Mutations in a minibinder against a YubB ferredoxin-like domain

A surface that mixes aromatic rings with acidic side chains poses a double problem: a binder must cover the nonpolar groups while accommodating charges and backbone atoms that would otherwise face water. Such a site, formed by loops and a helix, lies on the target here, a YubB ferredoxin-like domain-containing protein from Chitinophagaceae. All structures and binding outcomes below were predicted by computation, and none was measured experimentally.

Target sequence: MSELRSLFVKLNIKKENLDRFLAAALTAPVVDEDWTAWWDSRKMYSKSSLEEIPTALQQTNGAVFESCVNFKDSFSQAKLENGVFYFISGFFSENFHEILPMLAVLKSAALYMEPGEEGIAIIYDYFWGDGDVLAHLDIKAGHAELKHTTDTTQIDKMVLAESDEMIQDVIDTISSAYDD

Starting binder sequence: MSKWEKLFAVERELKEARARGDSKERARILEEFEKSGLEDKFDPDDEVFQLVQMFFEKVKREL

In silico complex, binder last:
């Protein structure tokens, strides 16, 4: 029995670099120590070793985000505000076959960043309020790190507040567009 | 307000009251939601609706 989690992505990245990232073809991720240390730190009742990262079905990084936006029930939105890229998914996924490819896409953003550009992604229990964090990804030029964060109390309060607010705004915006 | 806007407004109020530990307000919100007839406007097989209902039931059991 899994809980559906929300995804918050924030990339402080120049538009030229963002465009190259979004247009780039998916790469096949290699399971390295960053992946395995993160996987081992997850508290799962029955857990096998992480041997491979599934590749998403889309052709480009941008298409992966677009597929979420096009899935109405995910309550997802991508937007660019003041040079910052946001991707929000209110009902992202409970399934590692969707979660792992997304994390791989996000880690790959590091390849397109210049020094001083950075990003963060959080997959967490937004709706049910228990504060469980499945993934907390830190992204910098040439380097991406899966933090071993387990609970929202371990996330910077300003970052979490921004994430909660943006998820709420996306859900409200999409809900207001539905016909009764 | 659409039915979805109304549903998520209830979820938000309930989540905020739960975070404050305000059991009286949680009970009030759930009681008003149940009296509203809002649930009848949804397809019971809708996956997002079911997930929100599961949260409401969780909060109710905690009371």

The 63-residue binder met the site mainly through its first and third helices. Each round began from the best design so far and was judged against it. Mutations always refer to the binder.

Round 1 combined R12E and K15M in the first helix. R12 had touched target Q168 and formed a salt bridge with D172, while K15 hydrogen-bonded to the backbone of target Y126. The pair was a large predicted loss for binding. The variant could not be placed reliably, though an acid facing D172 and the removal of a hydrogen-bond donor were both plausible liabilities.

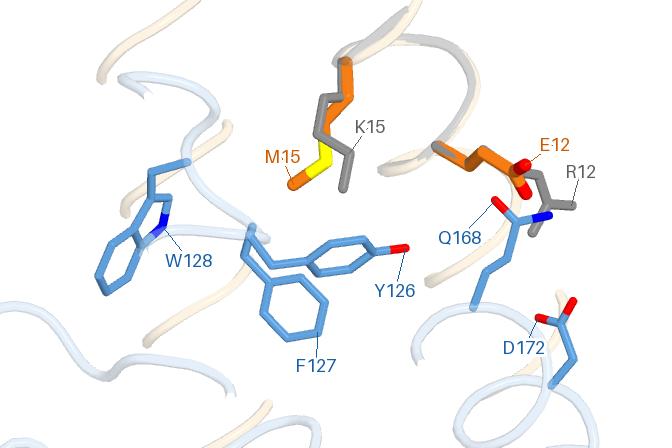
R12E and K15M, laid onto the earlier pose near target Y126, Q168 and D172, with old side chains gray, new ones orange and target residues blue. Only one of the repeated predictions is pictured each time, with dashes for its possible hydrogen bonds; the description keeps to bonds found in a majority of the models.

Round 2 introduced E11W, replacing a first-helix glutamate that lay against target F127. The variant's predicted affinity rose above that of the starting design, and the mutation was kept. Tryptophan contacted target Y126, F127, Q168 and I171 and hydrogen-bonded to the F127 backbone. Its broad ring probably covered this largely nonpolar patch better than a carboxylate could.

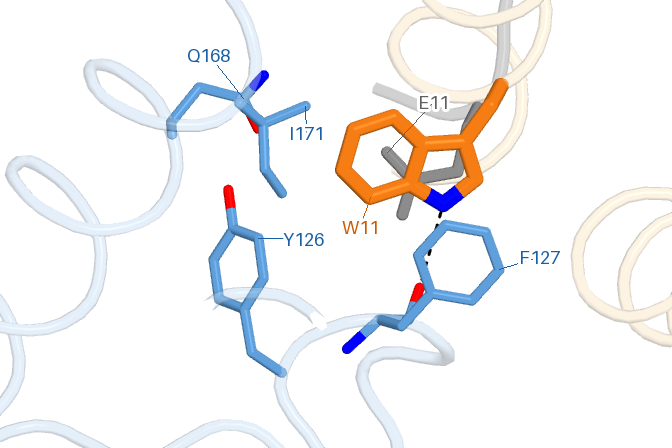
E11W with target Y126, F127, Q168 and I171.

Round 3 paired E5Q with D46N. E5, in the first helix, touched target S176, whereas loop residue D46 had no persistent partner. The computed effect on binding was favorable, and both were carried forward. Q5 reached target S175 as well as S176, and N46 grazed Y178 and D180. Removing two negative charges may have eased the approach to an acidic surface, but neither change was tested alone.

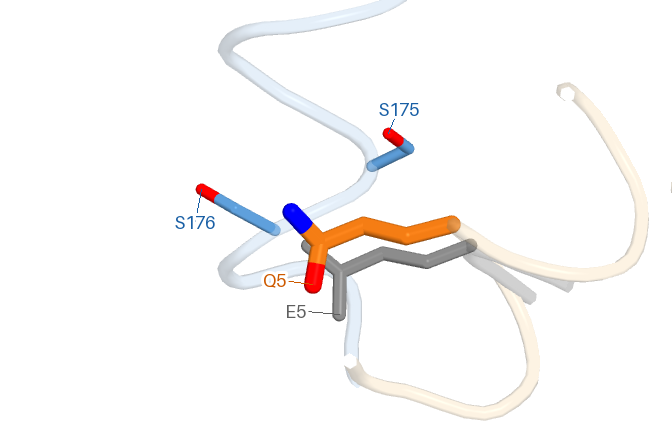
E5Q with target S175 and S176.

Round 4 tried Q5W at the glutamine resting on target S175 and S176. Under this mutation, modelled affinity moved downward. Tryptophan touched the same serines and found no new partner, suggesting that these small polar residues offered little to a large ring.

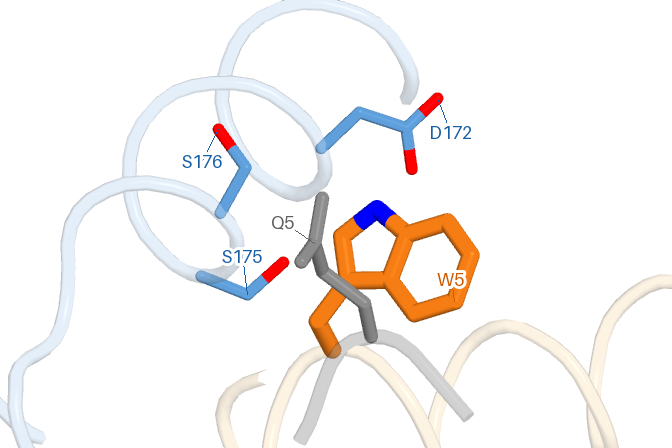
Q5W with target D172, S175 and S176.

Round 5 made R12M, replacing the arginine that touched target Q168 and paired with D172. This was a large downgrade to predicted binding. Methionine preserved the Q168 contact but could not form the salt bridge, pointing to the positive charge as the arginine's main contribution.

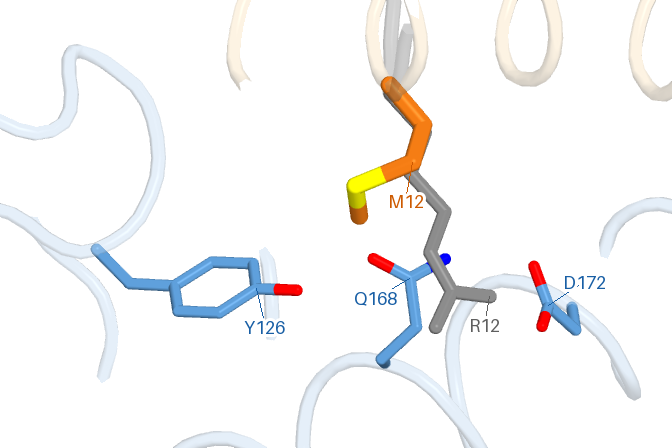
R12M with target Y126, Q168 and D172.

Round 6 combined E47D and V52I in the third helix. E47 sat near the like-charged target D73, and V52 lay against target F127. The calculations read the pair as a loss for binding. D47 only brushed target L4, and I52 contacted F91 in place of F127. These modest shifts did not clearly explain the result.

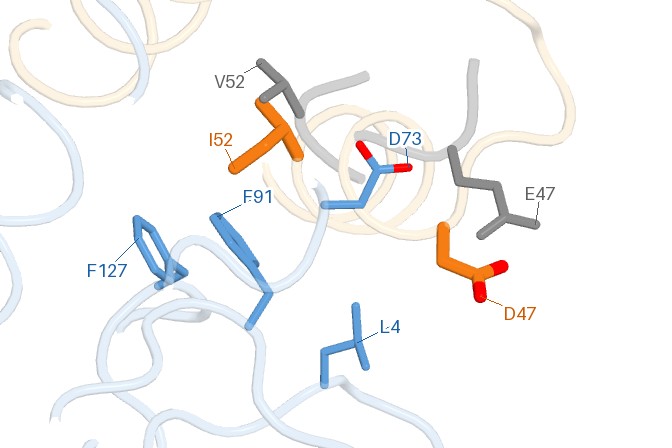
E47D and V52I with target L4, D73, F91 and F127.

Round 7 joined W11Y with K58W. W11 spanned target Y126, F127, Q168 and I171, and K58, in the third helix, touched target W128. Predicted affinity sank far below that of the best design so far. Y11 retained only F127, including the backbone hydrogen bond, while W58 still touched W128. Reduced coverage at position 11 was a likely cause, although losing the lysine's charge may also have mattered.

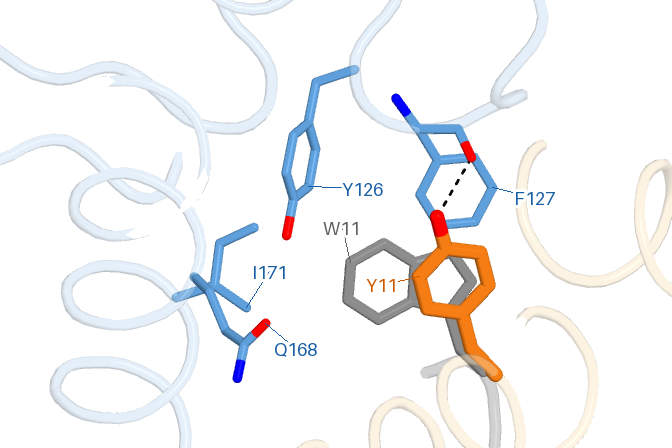
W11Y with target Y126, F127, Q168 and I171.

Round 8 tested F8H, at a first-helix phenylalanine nestled among target F75, F91, I171 and S175. The modelled effect on binding was strongly unfavorable. No dependable arrangement of the complex emerged; the smaller, more polar imidazole was presumably a poor match for this hydrophobic cluster.

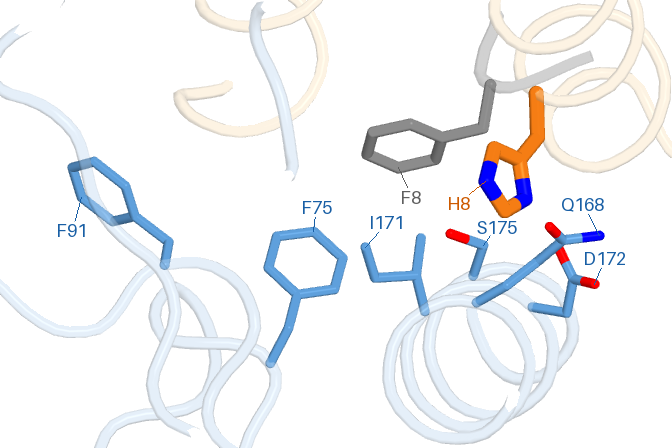
F8H with target F75, F91, I171 and S175.

Round 9 combined R12M and K15L, replacing the partners of the target's D172 side chain and Y126 backbone. Under these mutations, computed affinity moved sharply downward. M12 now lay on target Y126 and F127, and L15 made only glancing contact with Y126, W128 and G129. Nonpolar contact apparently could not replace the polar bonds, but since R12M had fared badly alone, the cost of K15L remained unknown.

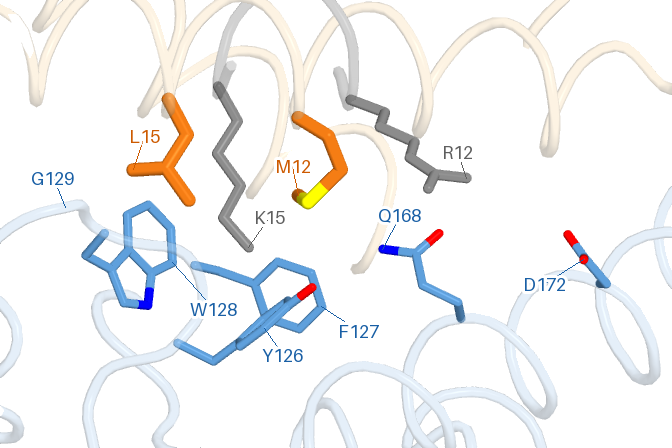
R12M and K15L with target Y126, F127, W128, G129 and D172.

Round 10 made L51N and F55L in the third helix, where L51 touched target L4 and F91 and F55 touched target W128. Together they were a downgrade to predicted binding. N51 kept L4 and hydrogen-bonded to its backbone but lost F91, while L55 remained on W128. Reduced nonpolar coverage at either position could have outweighed the new bond.

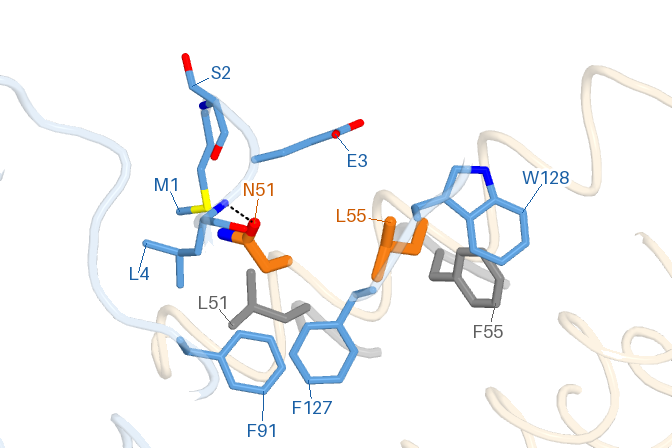
L51N and F55L with target L4, F91 and W128.

Round 11 paired S2T with F8M. Binder S2, just ahead of the first helix, hydrogen-bonded to the backbone of target S175, and F8 contacted target F75, F91, I171 and S175. The predictions showed a large loss for binding. T2 kept the bond and added target D180, while M8 retained all but S175. A flexible chain may have filled the cluster less well than a flat ring, though the threonine could not be excluded as a cause.

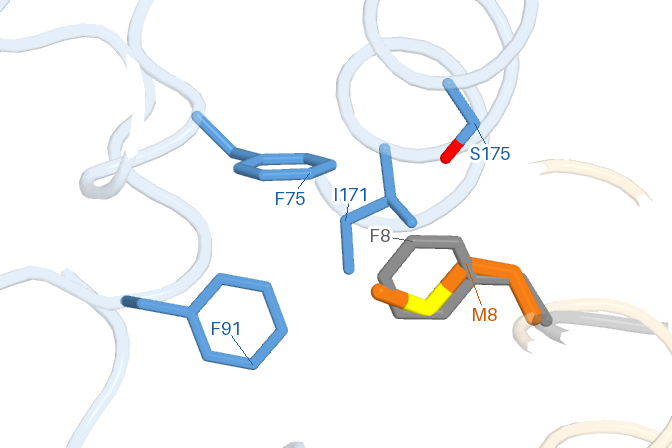
F8M with target F75, F91, I171 and S175.

Round 12 combined R18D and E47D. R18, in the first helix, bonded to the backbone of target W128 and formed a salt bridge with D130; E47 lay near target D73. The variant's expected affinity fell below that of the best design so far. D18 had no lasting partner, and D47 made a backbone hydrogen bond to target S2 but approached another acid, E94. Losing the arginine's interactions probably contributed, although E47D was also present in the decline of round 6.

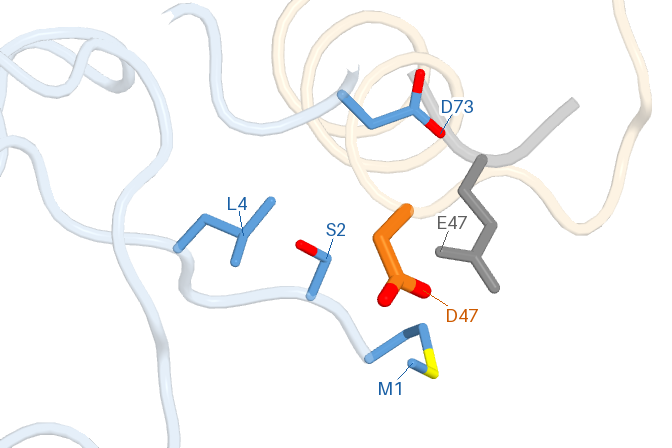
E47D with target M1, S2, L4 and D73.

Round 13 introduced W11P at the tryptophan covering target Y126, F127, Q168 and I171. Its computed effect on binding was highly unfavorable, and the complex had no trustworthy placement. Proline removed the large ring and, lacking a backbone NH, probably disturbed the helix as well.

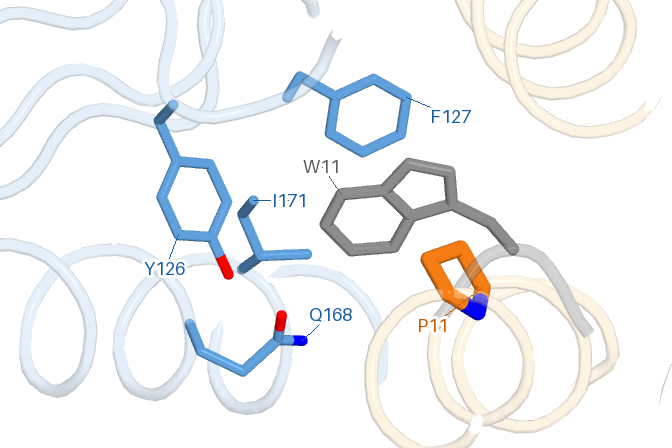
W11P with target Y126, F127, Q168 and I171.

Round 14 made K3E, at a first-helix lysine that formed a salt bridge with target D180. Under this charge reversal, predicted affinity dropped steeply. The glutamate lay close to D180, and binder W4 lost contact with target S175 and D180, consistent with repulsion loosening this end of the helix.

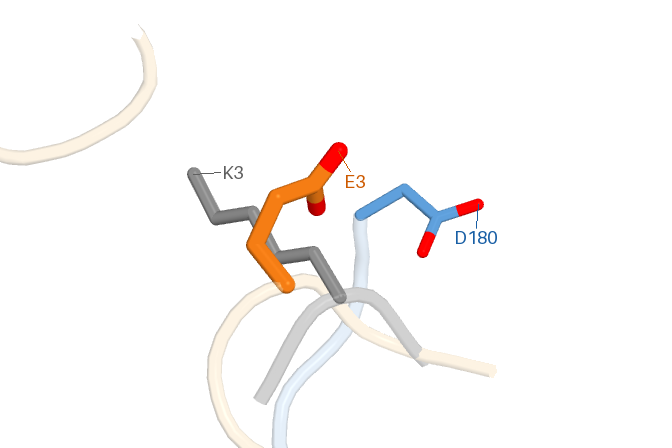
K3E with target D180.

Round 15 joined W11Q with V48H. W11 covered the patch around target F127, while V48, in the third helix, touched target D73, F75, F91 and Y178. The pair amounted to a large downgrade in modelled binding. The binder shifted position, with Q11 holding only F127, and H48 touching target K72 and hydrogen-bonding to D73. Both positions gave up nonpolar contacts, so either could have been responsible.

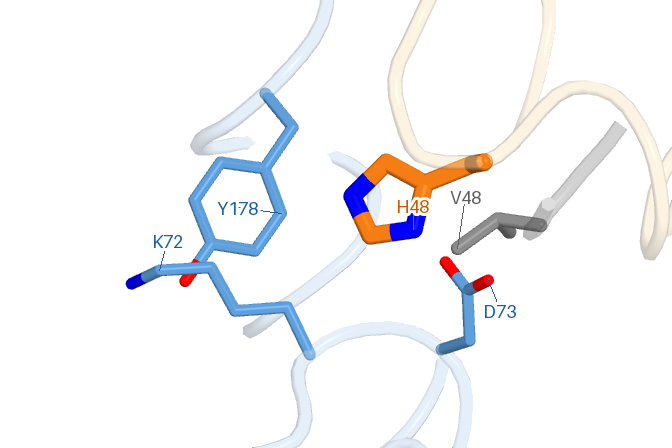
V48H with target K72, D73 and Y178, with the old binder laid onto the new pose.

Round 16 combined L51Q and V52F. L51 lay against target L4 and F91, and V52 against target F127. The pair was a predicted gain for binding, and both were retained. Q51 hydrogen-bonded to the backbones of target S2 and L4 while touching L4, F91, F127 and W128, and F52 spanned F91 and F127. Backbone bonding and added aromatic contact were both plausible sources of the gain.

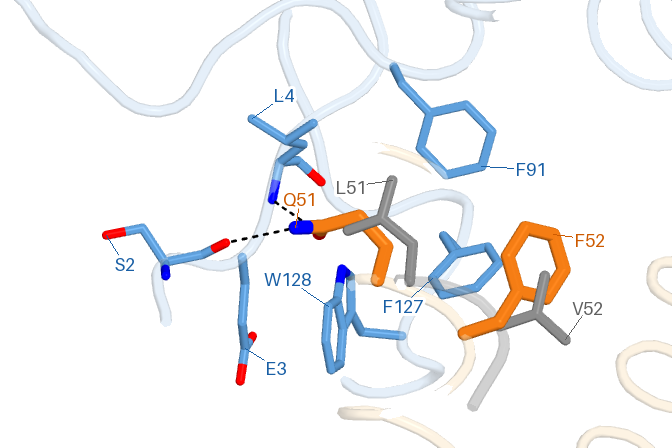
L51Q and V52F with target S2, L4, F91, F127 and W128.

Round 17 tested F55Y, at a ring now resting on target F127 and W128. Predicted affinity stayed about level with that of the best design so far, and the mutation was not adopted. Tyrosine kept both contacts, and its hydroxyl appeared to add nothing.

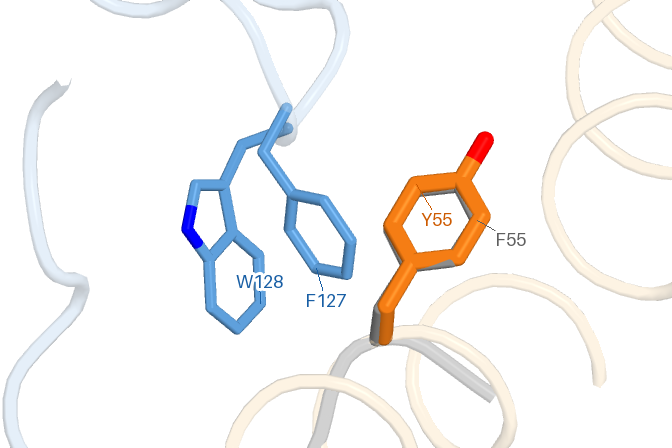
F55Y with target F127 and W128.

Round 18 made Q51N, shortening the glutamine that bonded to the backbones of target S2 and L4 and touched F91, F127 and W128. The computed effect on binding was unfavorable. Asparagine kept the L4 bond and formed one with W128, but lost S2, F91 and F127. As in round 10, it seemed too short to combine backbone bonding with contact to F91.

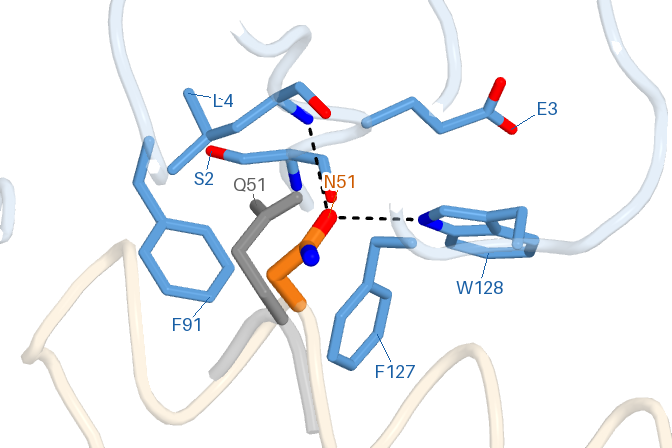
Q51N with target S2, L4, F91, F127 and W128.

The best design overall came from round 16 and carried E5Q, E11W, D46N, L51Q and V52F. It was predicted to bind far better than the starting design, with a confidently modelled interface.

Final binder sequence: MSKWQKLFAVWRELKEARARGDSKERARILEEFEKSGLEDKFDPDNEVFQQFQMFFEKVKREL

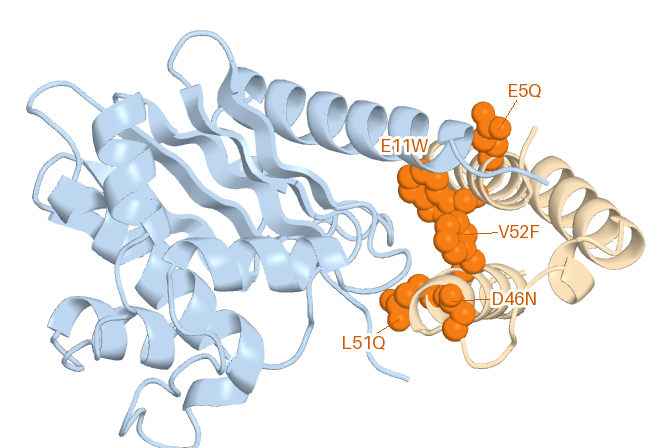
The final complex, with the target pale blue, the binder pale orange and side chains differing from the start as orange spheres.

For this target, the predictions favored a binder with an aromatic core: phenylalanine at position 8 against target F75, F91 and I171, tryptophan at 11 against Y126 and F127, and phenylalanine or tyrosine at 55 against F127 and W128. Glutamine at 51, long enough to reach both the target's N-terminal backbone and its rings, was favored together with phenylalanine at 52.

Around that core, the predictions favored basic residues facing the target's acids, most clearly R12 at D172 and K3 near D180. Binder K15, R18 and V48 also merited keeping, although they were changed only in pairs, and neutral amides at 5 and 46 were jointly preferred to acids. The changes to avoid were new negative charge beside the target's aspartates, loss of the charge at 12, smaller or more polar replacements at 8 and 11, tryptophan at 5 and asparagine at 51.